# Reshaping a nanobody against a Chloroflexota protein

The target is a dinitrogenase iron-molybdenum cofactor biosynthesis domain-containing protein from Chloroflexota, possibly just one domain of it.

Target sequence: MKIAFPTNNGTTINRHFGQATHFLIVELDDNRQEISRNLVPKMHHGSHNSHNGNGHHGPHQAMFAPLQGCQIVIAGGMGSPAAQAIEQMGLTLLLTRASNINQALQAWQNNTLTNEPALVHAPGHHRH

The binder is a 112-residue nanobody.

Starting sequence: EVQLVESGGGLVQAGGSLRLSCVASGILSDLSVLAWYRQPPGNERDWVATILRETKLYADSVKGRFTVSRDNAKNTLYLQMNSLEPEDTATYYCWDSYRRIWGQGTLVTVSS

Structure prediction before any mutation:
């Protein structure tokens, strides 16, 4: 199974999902033990796609294409359109106040990660 | 168990170069995201650079001037710092995400 973490530095969860530059994708075996991890660039924010993005949020799958093959997204906060897009892809979304990626992963492995749905916010204005 | 020890800090004039080393007392896992952070005097610890296998990420303030690398045979993480500016003055820490450990830091002072 694969878990994705939005990040800018590969070590901490970015609190502003839309501003994250990468996903850290962790692959786990059937015993929830880590097999591998990769840093994958998040999609280009369309600045050079010459309007192929057609004006609505573009294809949500294109913005979240690196999440294909993942089962879980563990994030620190996001706008409701992003949360809806992730769930429409069939992924489980978990929201956490934990900042350290490995701390959040360990909590998930131990079934102690608390999901906090209130971390879904209106887009574009980041609260701390 | 495993400890990280930074070295190579010191006093350098603006425009100069410095190479920091972070030596682990055990094997650095290929699963580890290794990072450099820095703490300017009186300020919070800021992210500088990250390496995972061949992938390298840099804070905007150091792009083009700093290069992160690792030598797996020596269990060592490096930070090559070129074109140093007084704003780069800080204590530099390495971070091993797999073991969740910090080094004790090495001080870099850039004089104008």
């Amino acid at each position: 199974m694969k878990i994705a973490f939005p990040t800018n530095n590969g070590t901490t969860i970015n609190r502003h999902f839309g501003q994250a530059t990468h996903f850290l994708i962790v692959e786990l075996d059937d015993n929830r033990q880590e097999i591998s991890r990769n840093l994958v660039p998040k999609m280009h924010h369309g600045s050079h796609n010459s309007h192929n993005g057609n004006g609505h949020h573009g294809p949500h799958q294109a913005m979240f294409a690196p999440l294909q093959g993942c089962q879980i997204v563990i994030a620190g906060g996001m706008g409701s359109p992003a949360a809806q897009a992730i769930e429409q892809m069939g992924l489980t979304l978990l929201l956490t106040r934990a900042s350290n990626i490995n701390q959040a992963l360990q909590a998930w492995q131990n079934n102690t990660l608390t999901n906090e749905p209130a971390l879904v916010h209106a887009p574009g204005h980041h609260r701390h | 168990e495993v400890q990280l020890v930074e070295s190579g800090g010191g006093l350098v004039q603006a425009g100069g170069s410095l190479r920091l080393s972070c030596v682990a007392s055990g094997i650095l896992s290929d699963l580890s995201v290794l990072a450099w952070y820095r703490q300017p005097p009186g300020n919070e610890r800021d992210w500088v650079a990250t390496i995972l296998r061949e992938t390298k990420l840099y804070a905007d303030s150091v792009k083009g001037r700093f290069t992160v690398s690792r030598d797996n045979a020596k269990n060592t993480l490096y930070l090559q710092m070129n074109s140093l500016e007084p704003e780069d003055t800080a204590t530099y820490y390495c971070w091993d995400s797999y073991r969740r450990i910090w080094g004790q830091g090495t001080l870099v002072t850039v004089s104008s």

The target site spans loops (N8 to T12, E34, N100), strands (H22, L24, I35 to L39) and helical residues (N102, Q103, Q106). Numbering is sequential along each chain and follows no antibody scheme.

Nothing here is measured: every structure and outcome is a computed prediction. Each variant carries replacements in the binder and is compared with the parent, the best design up to that point.

## 1. L31F/T50I

Does L31F/T50I give the target a stronger partner than the parent?

Result: No, a weaker one is predicted, and it cannot be placed reliably. In the parent, L31 in CDR1 rests against target E34 and S36, while T50 in CDR2 hydrogen-bonds to the backbone of target N9. Phenylalanine may crowd the first spot, and isoleucine has no hydroxyl for the second.

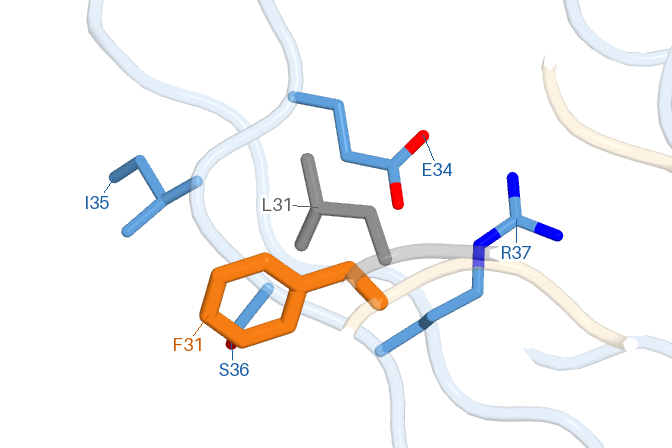
L31F overlaid on the parent's pose near target E34 and S36, with the old side chain gray, the new one orange and target residues blue. These views use one predicted model apiece and draw its polar contacts as dashes; the text follows the consensus of the predictions, so the two can differ.

## 2. L57N/Y98Q

How does L57N/Y98Q affect recognition of the target?

Result: Predicted recognition suffers, and the pose is uncertain. L57 in CDR2 lies against target N9, H22 and L39, whereas Y98 in CDR3 only grazes target N102. Losing leucine's nonpolar surface is a plausible cause, though the two replacements cannot be separated.

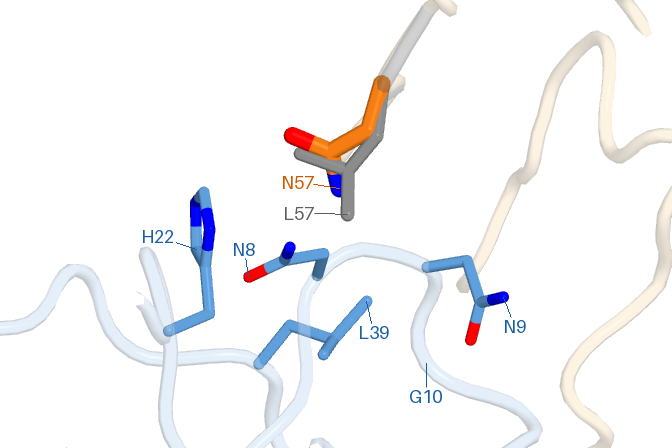
L57N overlaid on the parent's pose near target N9, H22 and L39.

## 3. V33A/R53M

Which is expected to bind more tightly, V33A/R53M or the parent?

Result: The parent; the variant has no dependable pose. V33 in CDR1 covers target G10, and R53 in CDR2 hydrogen-bonds to target N38 and the backbone of target R37. Alanine offers less surface, and methionine lacks arginine's side-chain donors.

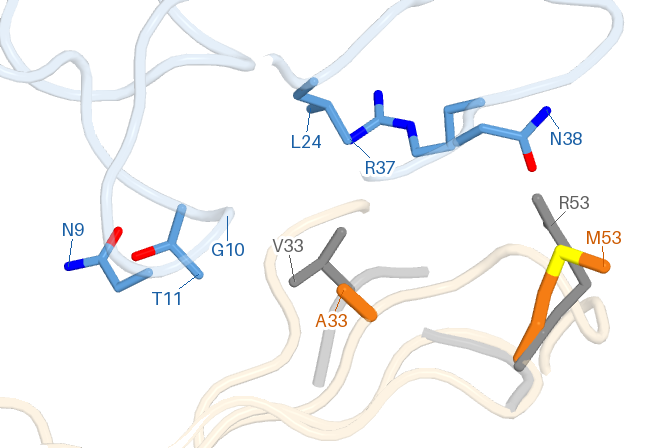
V33A/R53M overlaid on the parent's pose near target G10, R37 and N38.

## 4. L57T/R100N

Is L57T/R100N neutral for binding?

Result: No, it is predicted to be detrimental, with the placement unresolved. Threonine is shorter and more polar than L57, so it may cover target L39 poorly. In CDR3, asparagine lacks the reach that lets R100 lie along target N102 and Q103.

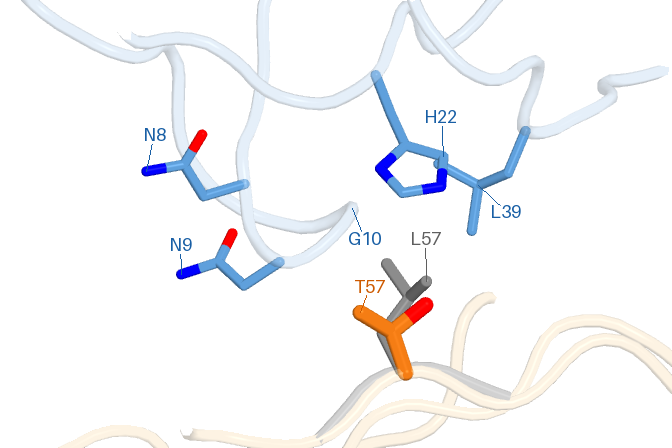
L57T overlaid on the parent's pose near target N9, H22 and L39.

## 5. L52I/L57Y

What is the likely effect of L52I/L57Y?

Result: A predicted loss in binding, with no trustworthy pose. L52 in CDR2 sits along the target strand from R37 to L39, and L57 also meets that L39. Isoleucine branches earlier and tyrosine is bulkier, so shape may matter here as well as hydrophobicity.

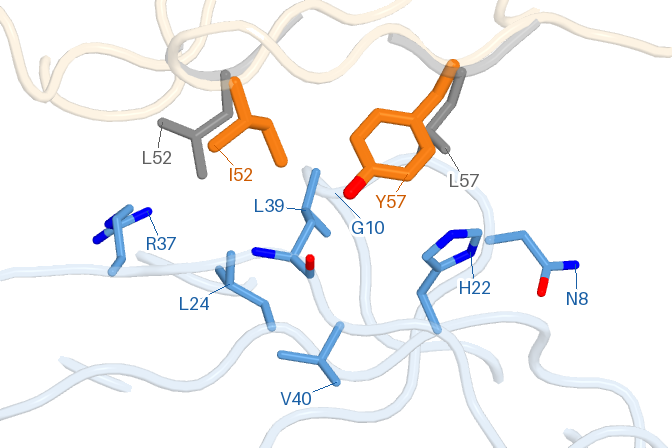
L52I/L57Y overlaid on the parent's pose near target H22, R37 and L39.

## 6. W95I/S97A

Does W95I/S97A make a stronger partner for the target?

Result: Yes, a stronger one is predicted, and it becomes the parent. In CDR3, W95 rests on target T11, but I95 hardly reaches it. A97 gains contact with that threonine and keeps the backbone hydrogen bond S97 makes to target N102. Binder L31 loses its backbone bond to target R37.

The smaller side chains may let CDR3 settle differently around target T11, but neither can be credited alone.

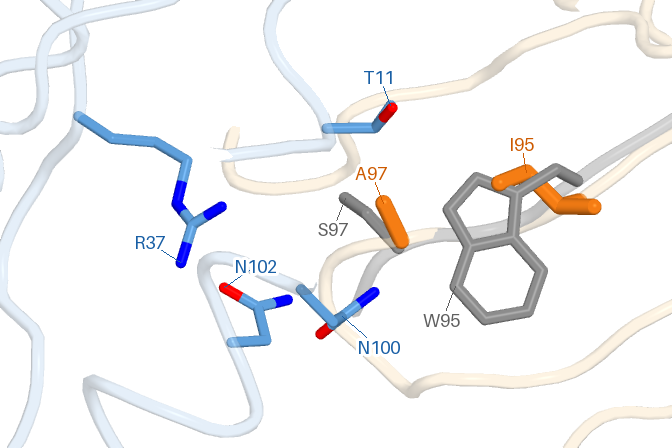
W95I/S97A beside target T11 and N102.

## 7. L52F/Y98F

What does L52F/Y98F do to recognition?

Result: Predicted recognition suffers badly, leaving the pose in doubt. An aromatic ring may not fit where L52 follows the target strand. Y98, which now brushes target E34, R37 and N102, loses only its hydroxyl.

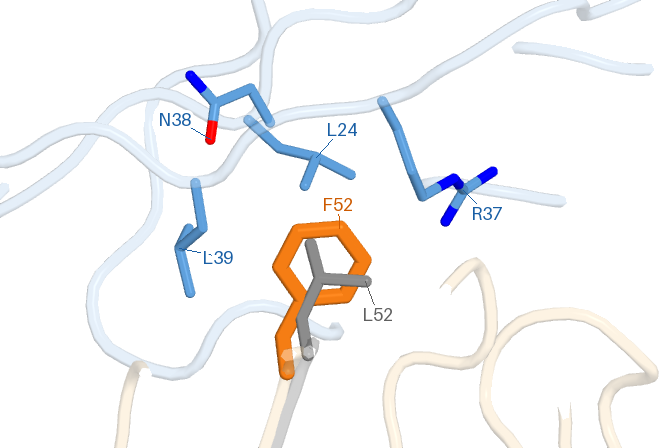
L52F beside target R37, N38 and L39.

## 8. R53T/A97L

Between R53T/A97L and the parent, which should bind more tightly?

Result: The parent, by a wide predicted margin; the variant's placement is unreliable. Threonine is probably too short to reproduce R53's hydrogen bonds to target R37 and N38. Leucine may be too bulky for A97's place against target T11.

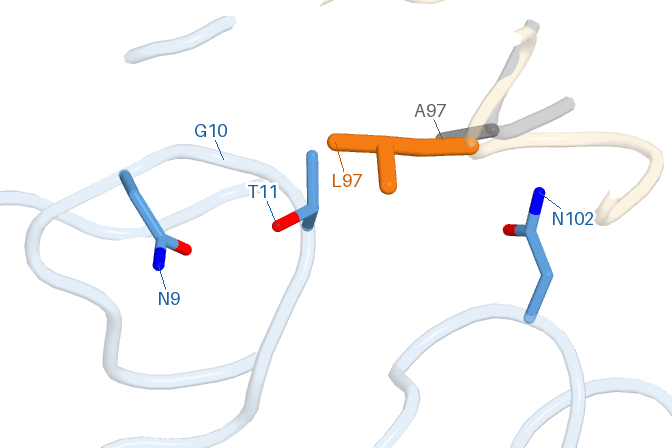
A97L overlaid on the parent's pose near target T11 and N102.

## 9. L52F/Y98L

Is L52F/Y98L a neutral change?

Result: No, it is predicted to be strongly detrimental and gives no clear pose. Phenylalanine again displaces the leucine along target R37 to L39. That shared replacement is suspect, but both variants also strip a polar group from binder position 98.

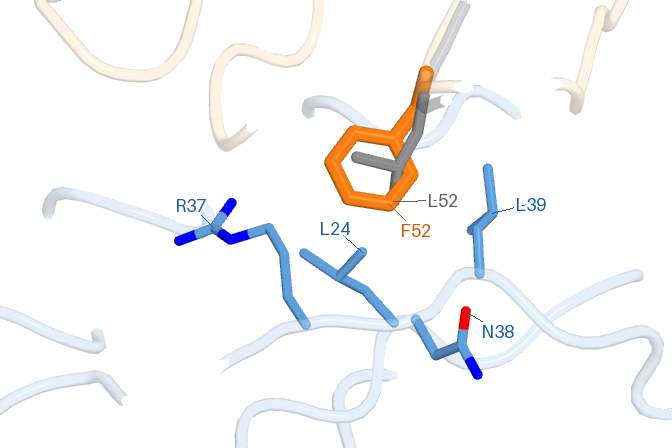
L52F next to target L24, R37 and L39.

## 10. V33T/L57A

What is L57A likely to do when paired with V33T?

Result: A large loss in binding is predicted, with an uncertain pose. V33 now only skims target G10, T11 and R37, and threonine is similar in size. Alanine removes most of the side chain that meets target N9, H22 and L39, making it the likelier cause.

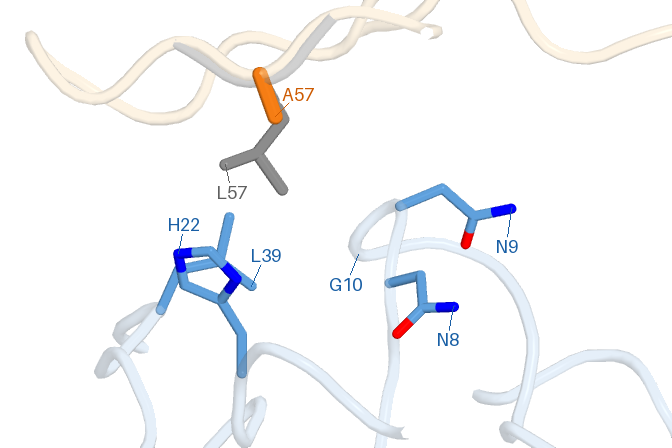
L57A overlaid on the parent's pose near target N9, H22 and L39.

## 11. L52I/Y98I

Would L52I/Y98I give the target a stronger partner?

Result: No, a much weaker one is predicted, without a settled pose. Isoleucine keeps L52's size but moves its branch, perhaps spoiling the fit along target R37 to L39. The simultaneous loss of Y98's polar ring leaves the cause open.

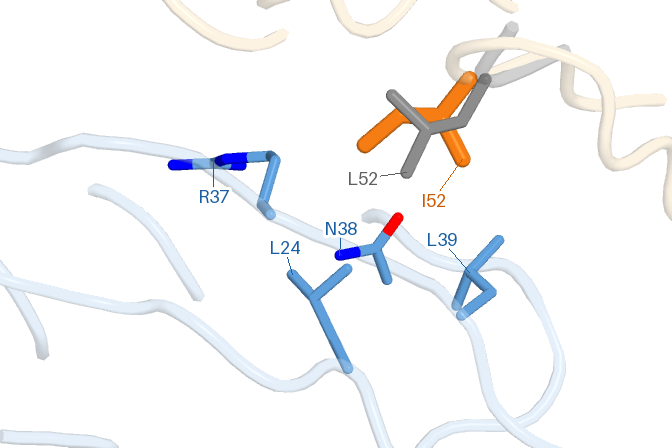
L52I beside target R37, N38 and L39.

## 12. V33D/A35W

How is recognition affected by V33D/A35W?

Result: It falls sharply in the prediction, and no reliable placement emerges. Both CDR1 residues lie at the edge of contact with target T11. A charge or a large indole ring there could disturb the fit, since light contact need not mean spare room.

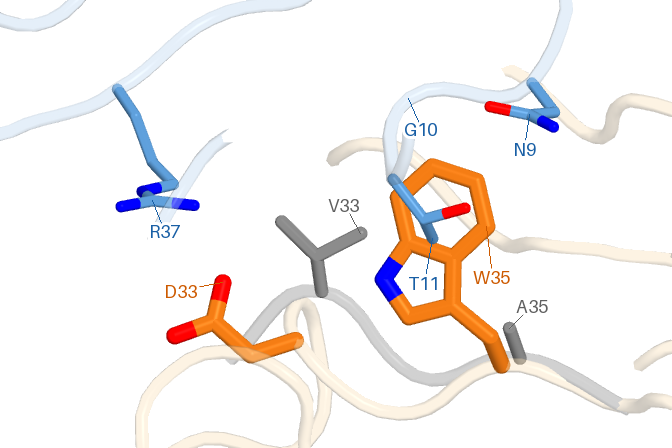
V33D/A35W overlaid on the parent's pose near target G10, T11 and R37.

## 13. L57R/R100E

Which is the tighter predicted binder, L57R/R100E or the parent?

Result: The parent, and the variant adopts a different pose. In the parent, L57 meets target N9, H22 and L39, while R100 touches target N102 and hydrogen-bonds to target Q106. In the variant, R57 meets target Q88; E100 hydrogen-bonds to the backbones of target G18 and G79 and lies against target M78 and A82. These new contacts apparently do not make up for leaving the original site.

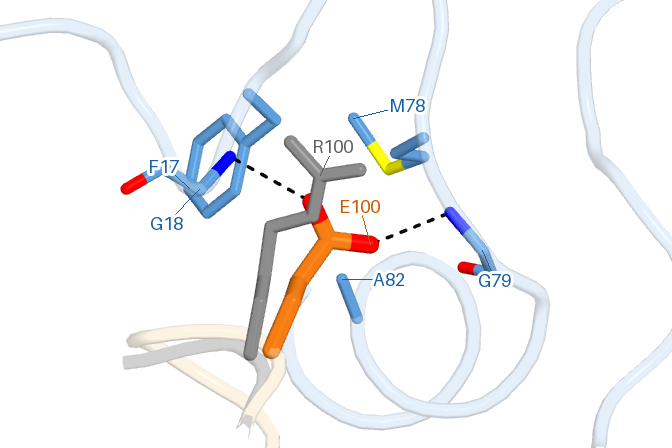
R100E near target G18, M78, G79 and A82, with the parent overlaid on the new pose.

## 14. T50Y/R100H

Does T50Y/R100H leave binding unchanged?

Result: No, it is predicted to do considerable harm, and the pose is doubtful. Tyrosine keeps a hydroxyl but holds it much farther out than T50, probably too far for the backbone of target N9. Histidine may fall short of target Q106, which R100 reaches.

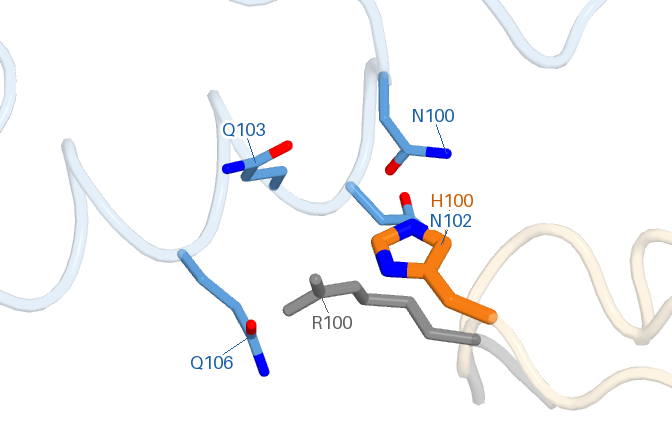
R100H overlaid on the parent's pose near target N102, Q103 and Q106.

## 15. Y98F/R100Y

What can be expected from Y98F/R100Y?

Result: A large predicted loss in binding, with no convincing pose. Y98F removes a hydroxyl near target E34 and R37, while R100Y puts a rigid ring where a flexible chain meets target N102 and Q106. This polar patch may be a poor match for more hydrophobic side chains.

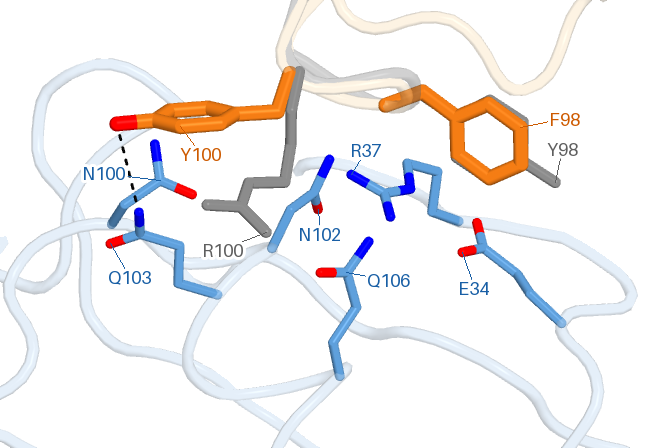
Y98F/R100Y beside target E34, R37, N102 and Q106.

## 16. L31R/T55W

Is L31R/T55W a stronger partner than the parent?

Result: No, it is predicted to be far weaker and cannot be positioned with confidence. Arginine might seem suited to target E34, but it gives up L31's compact fit against that residue and target S36. In CDR2, tryptophan may overfill T55's place beside target L39.

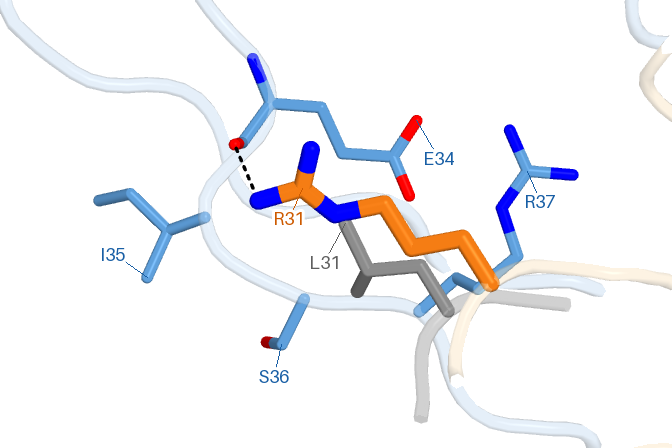
L31R beside target E34 and S36.

## 17. A97N/R100D

What happens to recognition with A97N/R100D?

Result: Predicted recognition improves, and this variant becomes the parent. N97 keeps alanine's contact with target T11 and trades the backbone bond to target N102 for a hydrogen bond to target N100. Binder D100 loses arginine's bond to target Q106 and only grazes target N102. The new asparagine bond is a plausible source of the gain, though it is not tested alone.

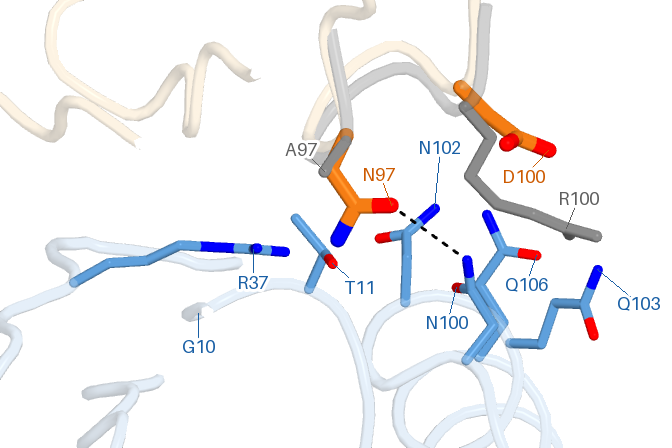
A97N/R100D beside target T11, N100, N102 and Q106.

## 18. Y98N/D100R

Which should hold the target more tightly, Y98N/D100R or the parent?

Result: The variant, in the prediction, so both replacements carry forward. Y98 in the parent lies against target E34, whereas N98 rests on target N102. Restored at binder position 100, arginine reaches target N100 and Q103, which aspartate does not. Together they appear to seat CDR3 more fully at the target helix.

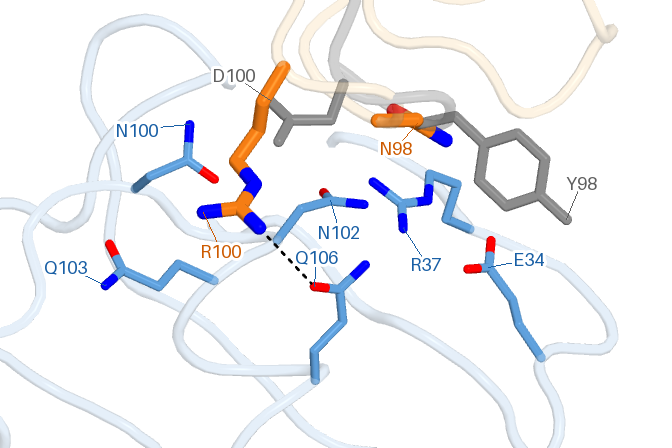
Y98N/D100R beside target E34, N100, N102 and Q103.

## 19. L31M/R100K

Is L31M/R100K neutral as far as binding goes?

Result: No, it is predicted to be highly detrimental. M31 keeps leucine's contact with target S36 but loses target E34. K100 retains the positive charge yet only skims target N100 and Q103, suggesting that charge alone cannot stand in for arginine's broad, flat tip.

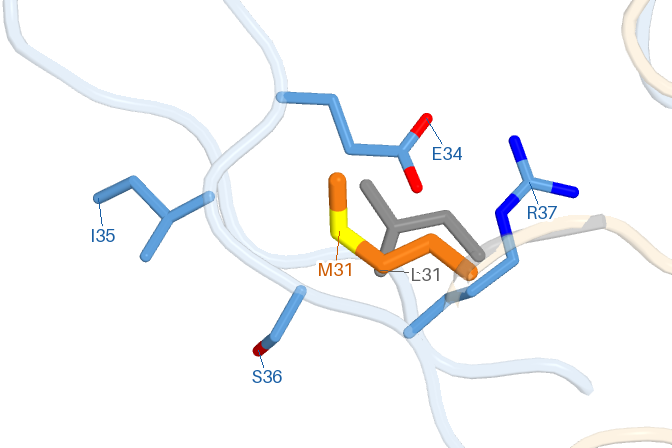
L31M beside target E34 and S36.

## What this target wants

The best design is variant 18, which differs from the start by W95I/S97N/Y98N. It is predicted to bind far better than the starting nanobody, with a confidently modelled interface.

Final sequence: EVQLVESGGGLVQAGGSLRLSCVASGILSDLSVLAWYRQPPGNERDWVATILRETKLYADSVKGRFTVSRDNAKNTLYLQMNSLEPEDTATYYCIDNNRRIWGQGTLVTVSS

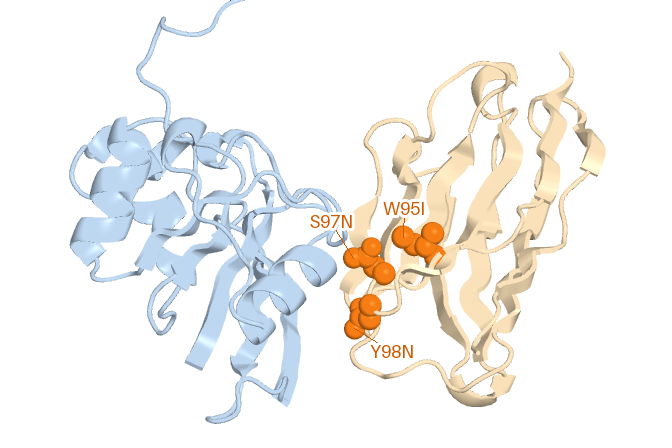
The final complex, with the target pale blue, the binder pale orange and side chains that differ from the start as orange spheres.

Because replacements come in pairs, preferences at single positions are inferences.

Along the target strands, the predictions favor keeping CDR2 intact: leucines at binder positions 52 and 57 and a small T55 around target L39, with R53 hydrogen-bonding to target R37 and N38. In CDR1, they favor L31 against target E34 and S36.

At the target's N9 to T11 loop, they favor binder T50, whose short polar side chain suits the backbone of target N9. Framework residues W47, against target N9, and Y37, hydrogen-bonded to target T11, also contribute, though neither is varied.

CDR3 is where the predicted gains arise. Alongside I95, the predictions favor compact amides: binder N97 hydrogen-bonds to target N100 and the backbone of target T11, and binder N98 rests on target N102. Arginine at binder position 100 covers target N100 and Q103, although one improved variant does without it.

The predictions disfavor variants that reshape binder L31, L52 or L57, remove the polar groups of T50 or R53, or replace V33. They also disfavor those with added bulk at binder positions 35, 50 or 55, leucine at 97, or a purely nonpolar side chain at 98.